# Designing a nanobody against ribosomal protein uL22

A tryptophan on a helix near the target's C-terminal end is the landmark of this site, which also includes a helix carrying glutamates and tyrosines. The target is large ribosomal subunit protein uL22 from the Microgenomates group, and the binder is a 124-residue nanobody. All structures and binding outcomes here come from computation, not experiment.

Target sequence: MLIKAEQKFIRMSSTKLRFVANSIRKMDPERAIAYLEYLPKRAAMPLVKTIKQALANARNNLKLTDNLVIRELSVGEGPRYKRGMAASKGQYHPIVKKTAHIRVILETVEQKKGGKRWDKKLTQSVSEQA

Starting nanobody: QVQLQESGGGLVQAGGSLRLSCAASGRTIRVVIMGWFRQAPGKEREFVAAVFRVSGSTYYADSVKGRFTISRDNAKNTVFLQMNSLKPEDTAVYYCAGEFVTYRGGELELDFYWGKGTQVTVSS

Structure prediction before any mutation:
Amino acid sequence: MLIKAEQKFIRMSSTKLRFVANSIRKMDPERAIAYLEYLPKRAAMPLVKTIKQALANARNNLKLTDNLVIRELSVGEGPRYKRGMAASKGQYHPIVKKTAHIRVILETVEQKKGGKRWDKKLTQSVSEQA
Amino acid sequence: QVQLQESGGGLVQAGGSLRLSCAASGRTIRVVIMGWFRQAPGKEREFVAAVFRVSGSTYYADSVKGRFTISRDNAKNTVFLQMNSLKPEDTAVYYCAGEFVTYRGGELELDFYWGKGTQVTVSS
């Protein structure tokens, strides 16, 4: 099953959002949110909001108990627009305002070994710590 | 960085109940998931239960489903394991564990931490 969430017309360049999105592409949604919430980047919060919305749709609205993975995390370029400002010599100085869109698609994975996925990782970490 | 403190272990007769607690402390931590493992004498450490901070989603080993319940208090970074209908085969050292985001040396890290463990003994 696929679960979608989007945020459109975010007042931030797609380049900045994509740079931060790349840091969490291989994480599950729970880890991604925790990581991004701690990251000191403006671009992190729109991603957090979108991933949280997708996660809430899956868990709260659809009542899914399955494990979830991020199937898609894409950042699209939104509209640009220009603003003019008067300059001291009567010159026009356009300012370009960039926007972006975020799309998150989560996918359910078969739950039969969901807890085993987490416990395998923790078991592996324990062996290395000993 | 992160310290995990278990409490609530002890001796109980079969069919009885116990409630374990585990509190996470440390500077600048963000919980991803917390839970419990156990290790019986002569056996490997095995997963028992876990809960995610954000969604509240829970996982259970098949051997404890329906008998154990994991819950959390996010404000205190604390998880609880309610163990009902205990059996002698539940006898083990129970370890709190978790995955956390921490800030160290200008970098964010995702890593696993373990508690010291608490003994649970279920007599026949």
């Amino acid at each position: 099953m696929l679960i979608k969430a989007e945020q459109k017309f975010i007042r931030m360049s797609s380049t900045k959002l994509r740079f931060v999105a790349n840091s969490i592409r291989k994480m599950d949604p729970e880890r991604a949110i925790a990581y991004l919430e701690y990251l000191p980047k403006r671009a992190a919060m729109p991603l957090v909001k979108t991933i949280k919305q997708a996660l809430a749709n899956a868990r709260n609205n659809l009542k899914l108990t399955d494990n979830l993975v991020i199937r898609e995390l894409s950042v699209g370029e939104g509209p640009r627009y220009k603003r003019g400002m008067a300059a001291s010599k009567g010159q026009y100085h356009p300012i370009v305002k960039k926007t972006a869109h975020i799309r998150v698609i989560l996918e359910t994975v078969e739950q039969k070994k969901g807890g085993k996925r987490w416990d395998k990782k923790l078991t592996q970490s324990v062996s290395e710590q000993a | 960085q992160v310290q995990l403190q278990e409490s609530g272990g002890g001796l109980v007769q079969a069919g009885g109940s116990l409630r374990l607690s585990c509190a996470a402390s440390g500077r600048t931590i963000r919980v991803v998931i917390m839970g419990w493992f156990r290790q019986a004498p002569g056996k490997e450490r095995e997963f028992v239960a876990a809960v995610f901070r954000v969604s509240g989603s829970t996982y259970y080993a098949d051997s404890v489903k329906g008998r154990f319940t994991i819950s959390r208090d996010n404000a205190k970074n604390t998880v609880f394991l309610q163990m009902n209908s205990l059996k002698p085969e539940d006898t083990a050292v129970y370890y709190c564990a978790g995955e956390f985001v921490t800030y160290r040396g200008g970098e964010l890290e995702l890593d696993f931490y373990w508690g010291k463990g608490t003994q649970v003994t279920v007599s026949s």

Numbering is sequential along each chain, not by an antibody scheme. Each variant edits the working design, the best binder so far.

## Variant 1

Q: Binder Phe52 in CDR2 rests on target Glu30, and Tyr103 in CDR3 on target Tyr38. Is F52Y with Y103L positive, negative or null for predicted affinity?

A: Positive, most likely, and this becomes the working design. Tyr52 still rests on Glu30, while Leu103 has no stable contact. A hydroxyl may suit the charged surroundings, but the contacts do not explain the gain.

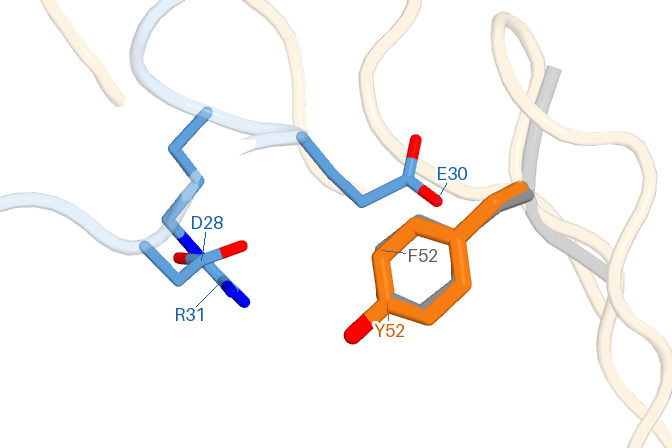
F52Y beside target Asp28, Glu30 and Arg31, with the old side chain gray, the new one orange and target residues blue. Throughout, dashed lines are the polar contacts of just the one model drawn; some don't hold up in repeat predictions, and the text doesn't count them.

## Variant 2

Q: Binder Ile33 lies against target Trp118, Ser57 hydrogen-bonds to Arg59, Gly105 has no stable partner, and Phe112 covers Trp118, Lys121 and Leu122. Would swapping in I33R, S57T, G105R and F112Y be an upgrade?

A: No, a predicted downgrade. Arg33 brings positive charge near target Arg31 and Arg117, where repulsion is plausible. Tyr112 keeps only Trp118, Thr57 loses the hydrogen bond, and binder Arg30 loses its salt bridge to target Glu37.

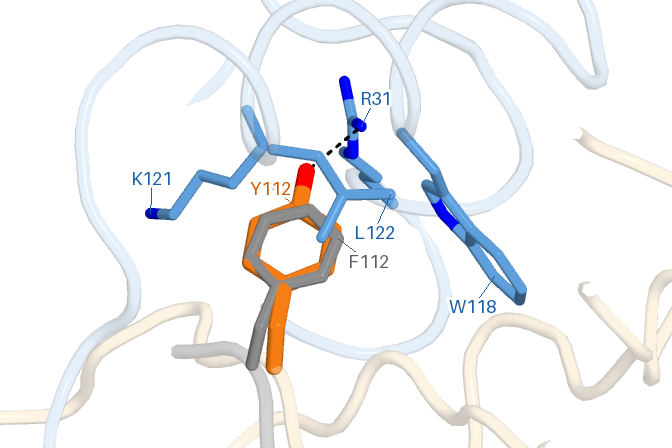
F112Y with target Arg31, Trp118, Lys121 and Leu122.

## Variant 3

Q: In CDR2, Arg53 forms a salt bridge with target Glu37, and Val54 contacts target Ile33 and Lys52. Is R53A with V54F predicted to improve on the working design?

A: No, a step backward. Phe54 additionally reaches target Leu55, but Ala53 cannot pair with Glu37. The lost charge pair probably outweighs the added packing.

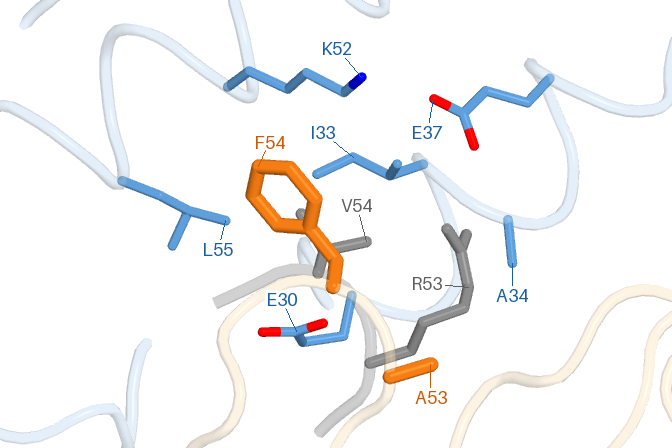
R53A and V54F near target Glu30, Ile33, Glu37, Lys52 and Leu55.

## Variant 4

Q: Binder Gly35 and Gly98 both graze target Trp118. A colleague asks whether G35D with G98D should bind more poorly or more strongly. What is your opinion?

A: Far more poorly, by prediction. No reliable bound arrangement emerges, so new contacts cannot be read. There may be no room for charged side chains beside the tryptophan ring.

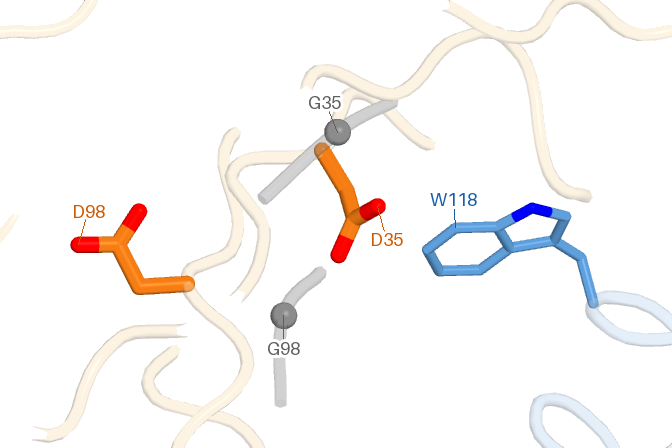
G35D and G98D with target Trp118.

## Variant 5

Q: Binder Val31 brushes target Ala34, Ile33 and Gly98 border Trp118, and Leu108 contacts Tyr35, Tyr38 and Leu39. Would V31Y, I33V, G98W and L108F be expected to raise or lower binding?

A: Lower it sharply. Phe108 retains only Tyr35, Trp98 finds no stable partner, and binder Arg30 loses its bridge to Glu37. The added bulk may keep the loops from seating properly.

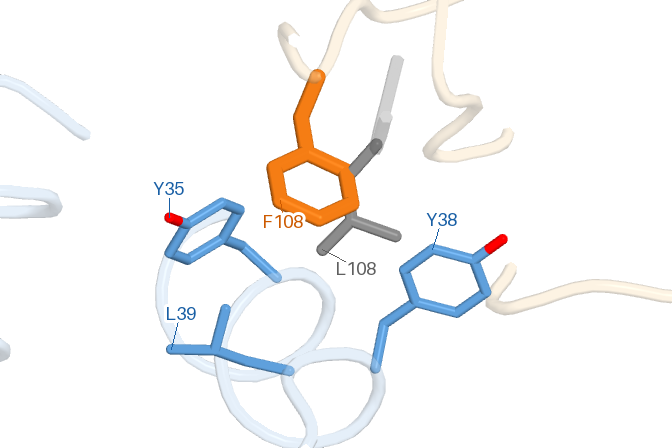
L108F with target Tyr35, Tyr38 and Leu39.

## Variant 6

Q: Binder Ile33 and Gly35 border target Trp118, Val54 meets target Ile33 and Lys52, and Tyr59 skims target Arg59, Thr65 and Asn67. Do I33L, G35A, V54I and Y59V weaken or strengthen predicted binding?

A: They weaken it. Val59 reaches Trp118 and Ile54 makes a backbone hydrogen bond with Glu30, but Leu33 leaves Trp118 and the salt bridge from binder Arg30 disappears. The losses seem to dominate.

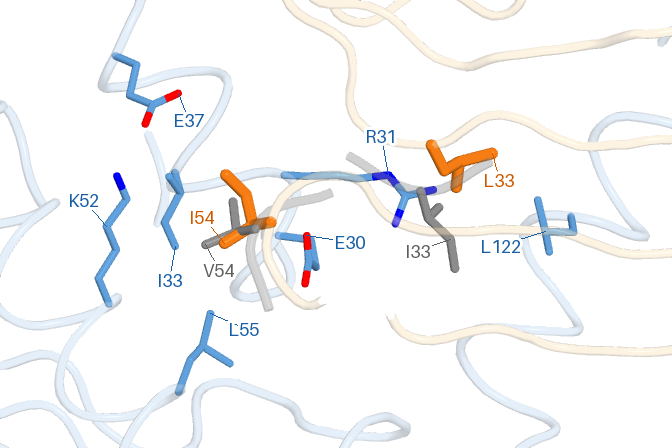
V54I and I33L near target Glu30, Arg31, Ile33, Lys52 and Leu55.

## Variant 7

Q: In CDR3, Leu108 sits on target Tyr35, Tyr38 and Leu39, and Phe112 on Trp118, Lys121 and Leu122. Rate L108P with F112D as positive, negative or null for predicted affinity.

A: Positive, most likely, and both edits carry forward. Asp112 forms a salt bridge with Lys121 and a hydrogen bond with Trp118 while still touching Leu122. Pro108 keeps Tyr35 and Leu39, and binder Tyr59 gains a hydrogen bond to target Asp119. Matching the lysine's charge plausibly helps, though neither edit is tested alone.

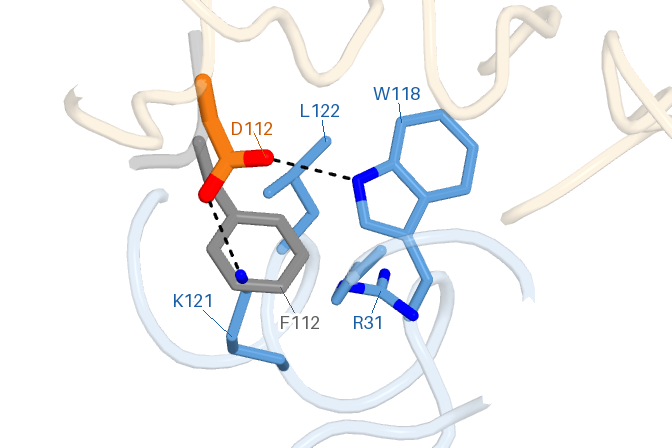
F112D with target Arg31, Trp118, Lys121 and Leu122.

## Variant 8

Q: Binder Ser55 hydrogen-bonds to target Glu30 and Arg59, and Tyr59 to target Asp119. Suppose S55A and Y59H are swapped in. Is that an upgrade?

A: No, a predicted downgrade. Ala55 keeps just a backbone bond to Glu30, His59 leaves Asp119, and binder Asp112 loses its bond to Trp118. The smaller side chains apparently surrender polar contacts with little in return.

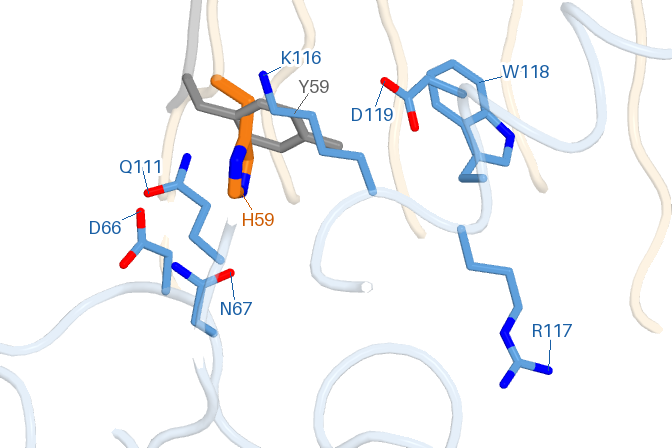
Y59H near target Asp66, Asn67, Trp118 and Asp119.

## Variant 9

Q: In CDR2, Ala50 touches target Trp118, and Ser55 bonds to Glu30 and Arg59. Is A50R with S55T predicted to be an improvement?

A: No, roughly equal, so the working design stays. Arg50 adds a salt bridge to target Asp66, and Thr55 holds Glu30 while contacting target Leu55. The bonds to target Arg59 and Asp119 go, so gains and losses may cancel.

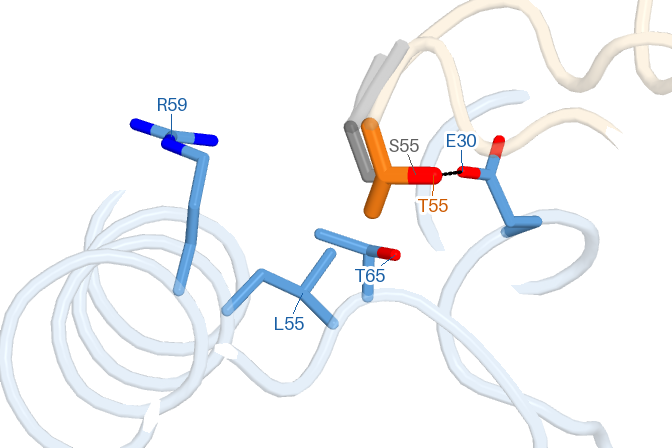
S55T with target Glu30, Leu55, Arg59 and Thr65.

## Variant 10

Q: Binder Arg30 in CDR1 pairs with target Glu37 and touches Ala34 and Tyr38, while Ser55 bonds to Glu30 and Arg59. How would you tell a colleague that R30K with S55W compares in predicted binding?

A: It binds more poorly. Lys30 preserves the salt bridge, and Trp55 spreads across target Leu55, Ala58, Arg59 and the nearby loop. Binder Tyr59 moves from Asp119 to Asn67, but variant 9 tolerates losing Asp119, so the contacts leave this decline unexplained.

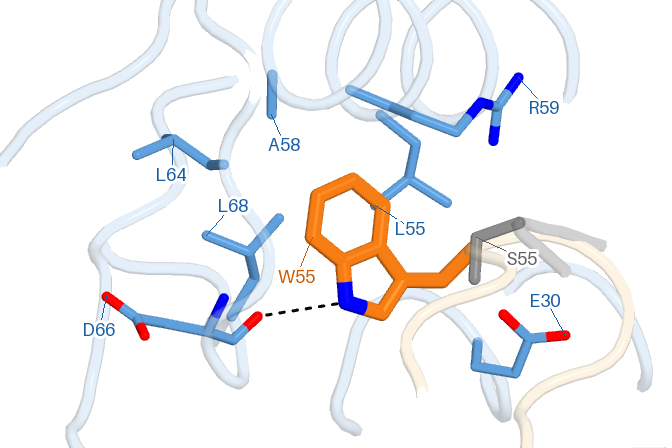
S55W among target Glu30, Leu55, Ala58, Arg59, Leu64, Asp66 and Leu68.

## Variant 11

Q: Binder Ile33 contacts target Trp118, Tyr59 bonds to Asp119, Glu99 pairs with Arg31 and Lys121, and Thr102 grazes Tyr38. Would I33F, Y59W, E99K and T102S be expected to raise or lower binding?

A: Lower it greatly. Phe33 and Trp59 both touch Trp118, but Lys99 forfeits the salt bridges, and binder Asp112 also lets go of Lys121. Reversing the charge beside basic target residues is the likeliest cause.

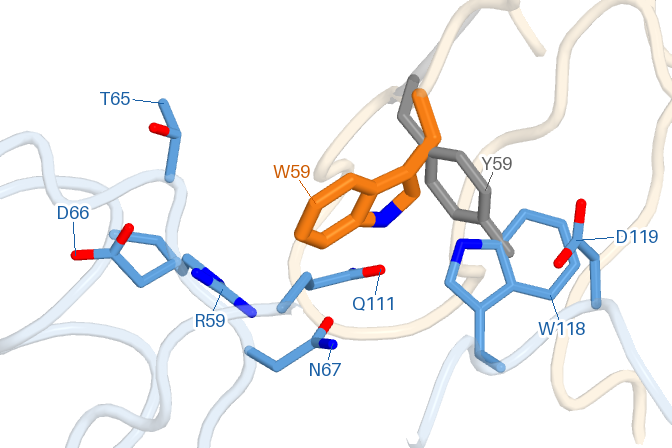
Y59W near target Asp66, Asn67, Trp118 and Asp119.

## Variant 12

Q: Binder Arg30 and Arg53 both form salt bridges with target Glu37. Does R30Q with R53S weaken or strengthen predicted binding?

A: It weakens it. Gln30 offers Glu37 only a neutral hydrogen bond, and Ser53 has no lasting contact. As in variant 3, this glutamate appears to prefer positive partners.

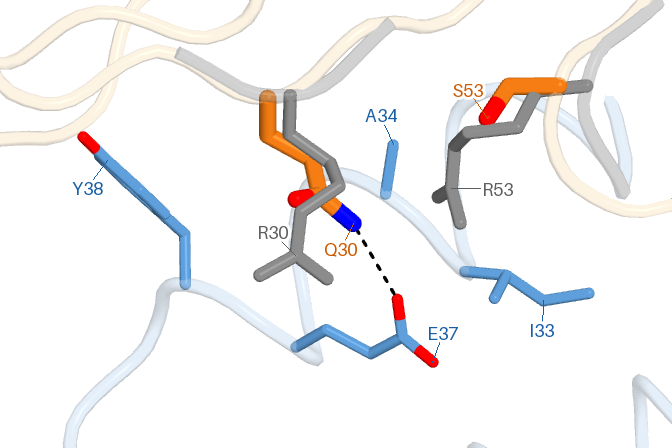
R30Q and R53S with target Ile33, Ala34, Glu37 and Tyr38.

## Variant 13

Q: Binder Ile29 makes a backbone hydrogen bond with target Tyr38, and Gly98 skims Trp118. Is I29T with G98R positive, negative or null for predicted affinity?

A: Negative, most likely. The binder shifts on the target, and backbone bonds from CDR1 to Tyr38 and from Val54 to Glu30 vanish. Arg98 gains nothing at Trp118, again suggesting little room for a large side chain there.

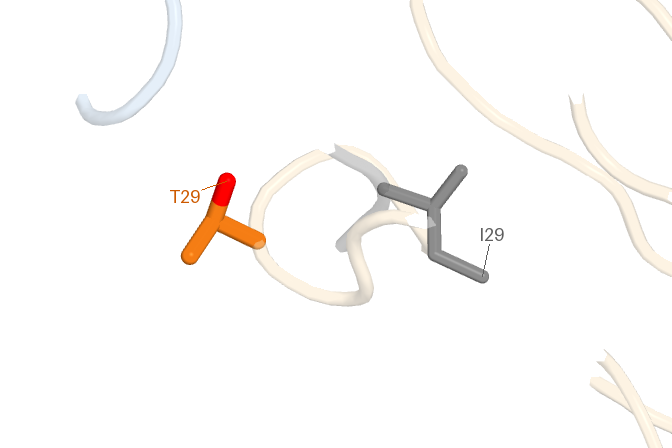
I29T with the old binder overlaid on the new pose and no target residue near enough to draw.

## Variant 14

Q: Binder Tyr52 rests on target Glu30, and Ser55 bonds to Glu30 and Arg59. Would swapping in Y52F and S55P be an upgrade?

A: No, a large predicted downgrade. Phe52 stays on Glu30, but Pro55 loses its hydrogen bonds, and binder Val54 loses its bond to Glu30. Proline has no backbone NH to donate and may distort this turn.

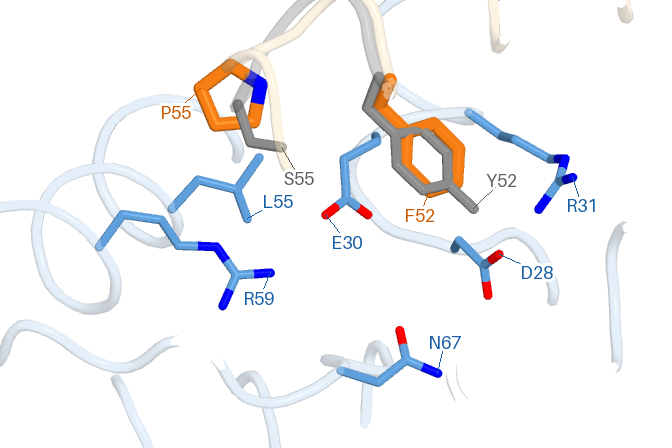
Y52F and S55P near target Asp28, Glu30, Arg31, Leu55 and Arg59.

## Variant 15

Q: Binder Ser55 bonds to target Glu30 and Arg59, while Ser57, Glu107 and Asp111 have no stable partners. Are S55M, S57T, E107W and D111N together predicted to be an improvement?

A: Yes, and this becomes the working design. Met55 keeps the backbone bond to Glu30 and lies against target Leu55 and Arg59, while Trp107 reaches Leu39 and Pro40. Thr57 only brushes Leu64, and Asn111 stays unengaged. The added hydrophobic contact probably helps, though no edit is isolated.

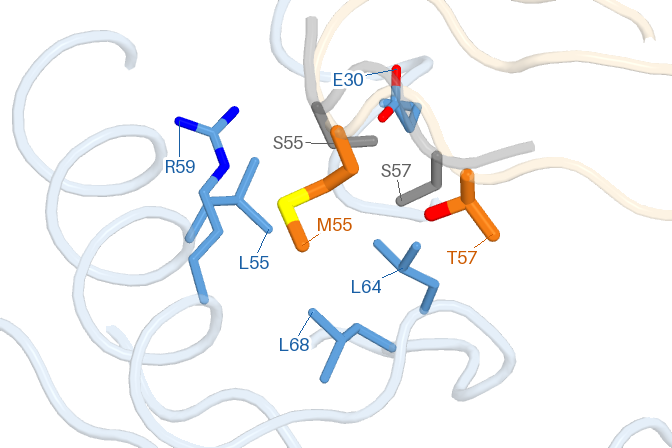
S55M and S57T with target Glu30, Leu55, Arg59, Leu64 and Leu68.

## Variant 16

Q: Binder Thr57 grazes target Leu64, and Pro108 sits on Tyr35, Tyr38 and Leu39. A colleague wonders whether T57I with P108Y should bind more poorly or more strongly. What do you think?

A: Far more poorly, by prediction. Ile57 merely brushes target Arg59. Tyr108 leaves both tyrosines for Leu39 and Pro40, which binder Trp107 loses, and binder Leu103 comes off Tyr38. As in variant 5, an aromatic ring at 108 seems to fit badly.

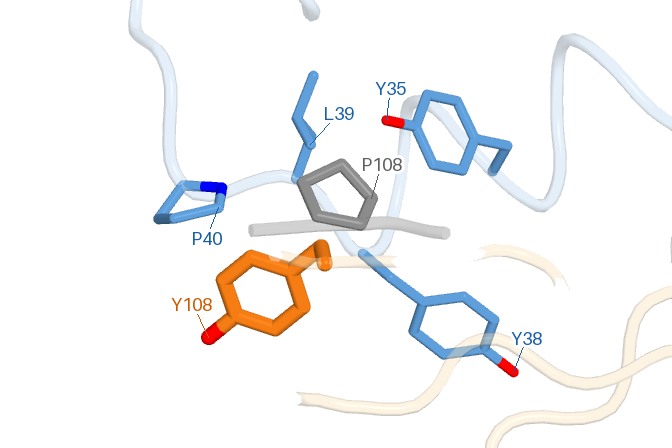
P108Y with target Tyr35, Tyr38, Leu39 and Pro40.

## Variant 17

Q: In CDR2, Tyr52 rests on target Glu30, and Gly56 skims it. Would Y52L with G56S be expected to raise or lower binding?

A: Lower it, most likely. Leu52 still touches Glu30 and Ser56 has no steady partner, while binder Ala97 and Asp112 lose contacts with Trp118. The turn may prefer glycine's flexibility, but the contacts give no direct explanation.

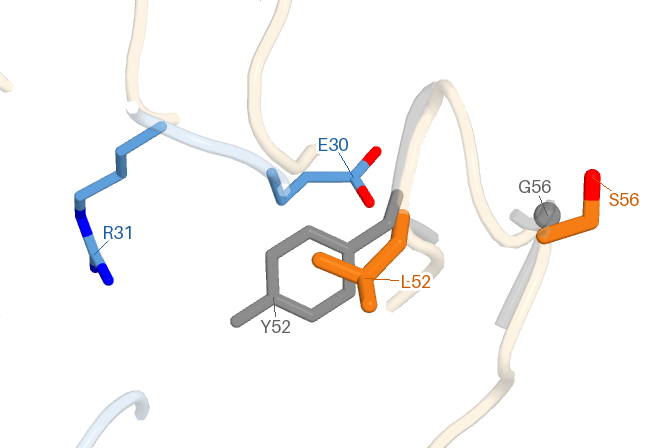
Y52L and G56S with target Glu30 and Arg31.

## What this target wants

The best design is variant 15, carrying F52Y, S55M, S57T, Y103L, E107W, L108P, D111N and F112D. It is predicted to bind far better than the start, with a confidently modelled interface.

Final nanobody: QVQLQESGGGLVQAGGSLRLSCAASGRTIRVVIMGWFRQAPGKEREFVAAVYRVMGTTYYADSVKGRFTISRDNAKNTVFLQMNSLKPEDTAVYYCAGEFVTLRGGWPELNDYWGKGTQVTVSS

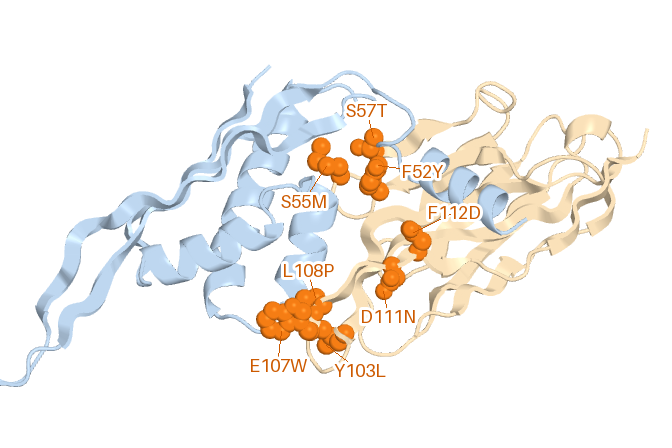
The final complex, with the target pale blue, the binder pale orange and side chains that differ from the start as orange spheres.

The predictions favor matched charges: positive residues at binder positions 30 and 53 for target Glu37, and acidic ones at 99 and 112 for target Arg31 and Lys121. Around target Trp118, they favor keeping binder Ile33, Phe37 and Ala97, with glycines at 35 and 98 and Tyr59 reaching target Asp119.

At target Glu30, they favor binder Tyr52 and backbone hydrogen bonds from 54 and 55, with a flexible methionine at 55 covering target Leu55. The target patch of Tyr35, Tyr38, Leu39 and Pro40 suits nonpolar CDR3 residues: Val101, Leu103, Trp107 and a compact Pro108.

The predictions argue against positive charge at binder 33 or 99, large or charged side chains at 98, aromatics at 108 and proline at 55. Because every variant combines edits, these single-position preferences remain inferences.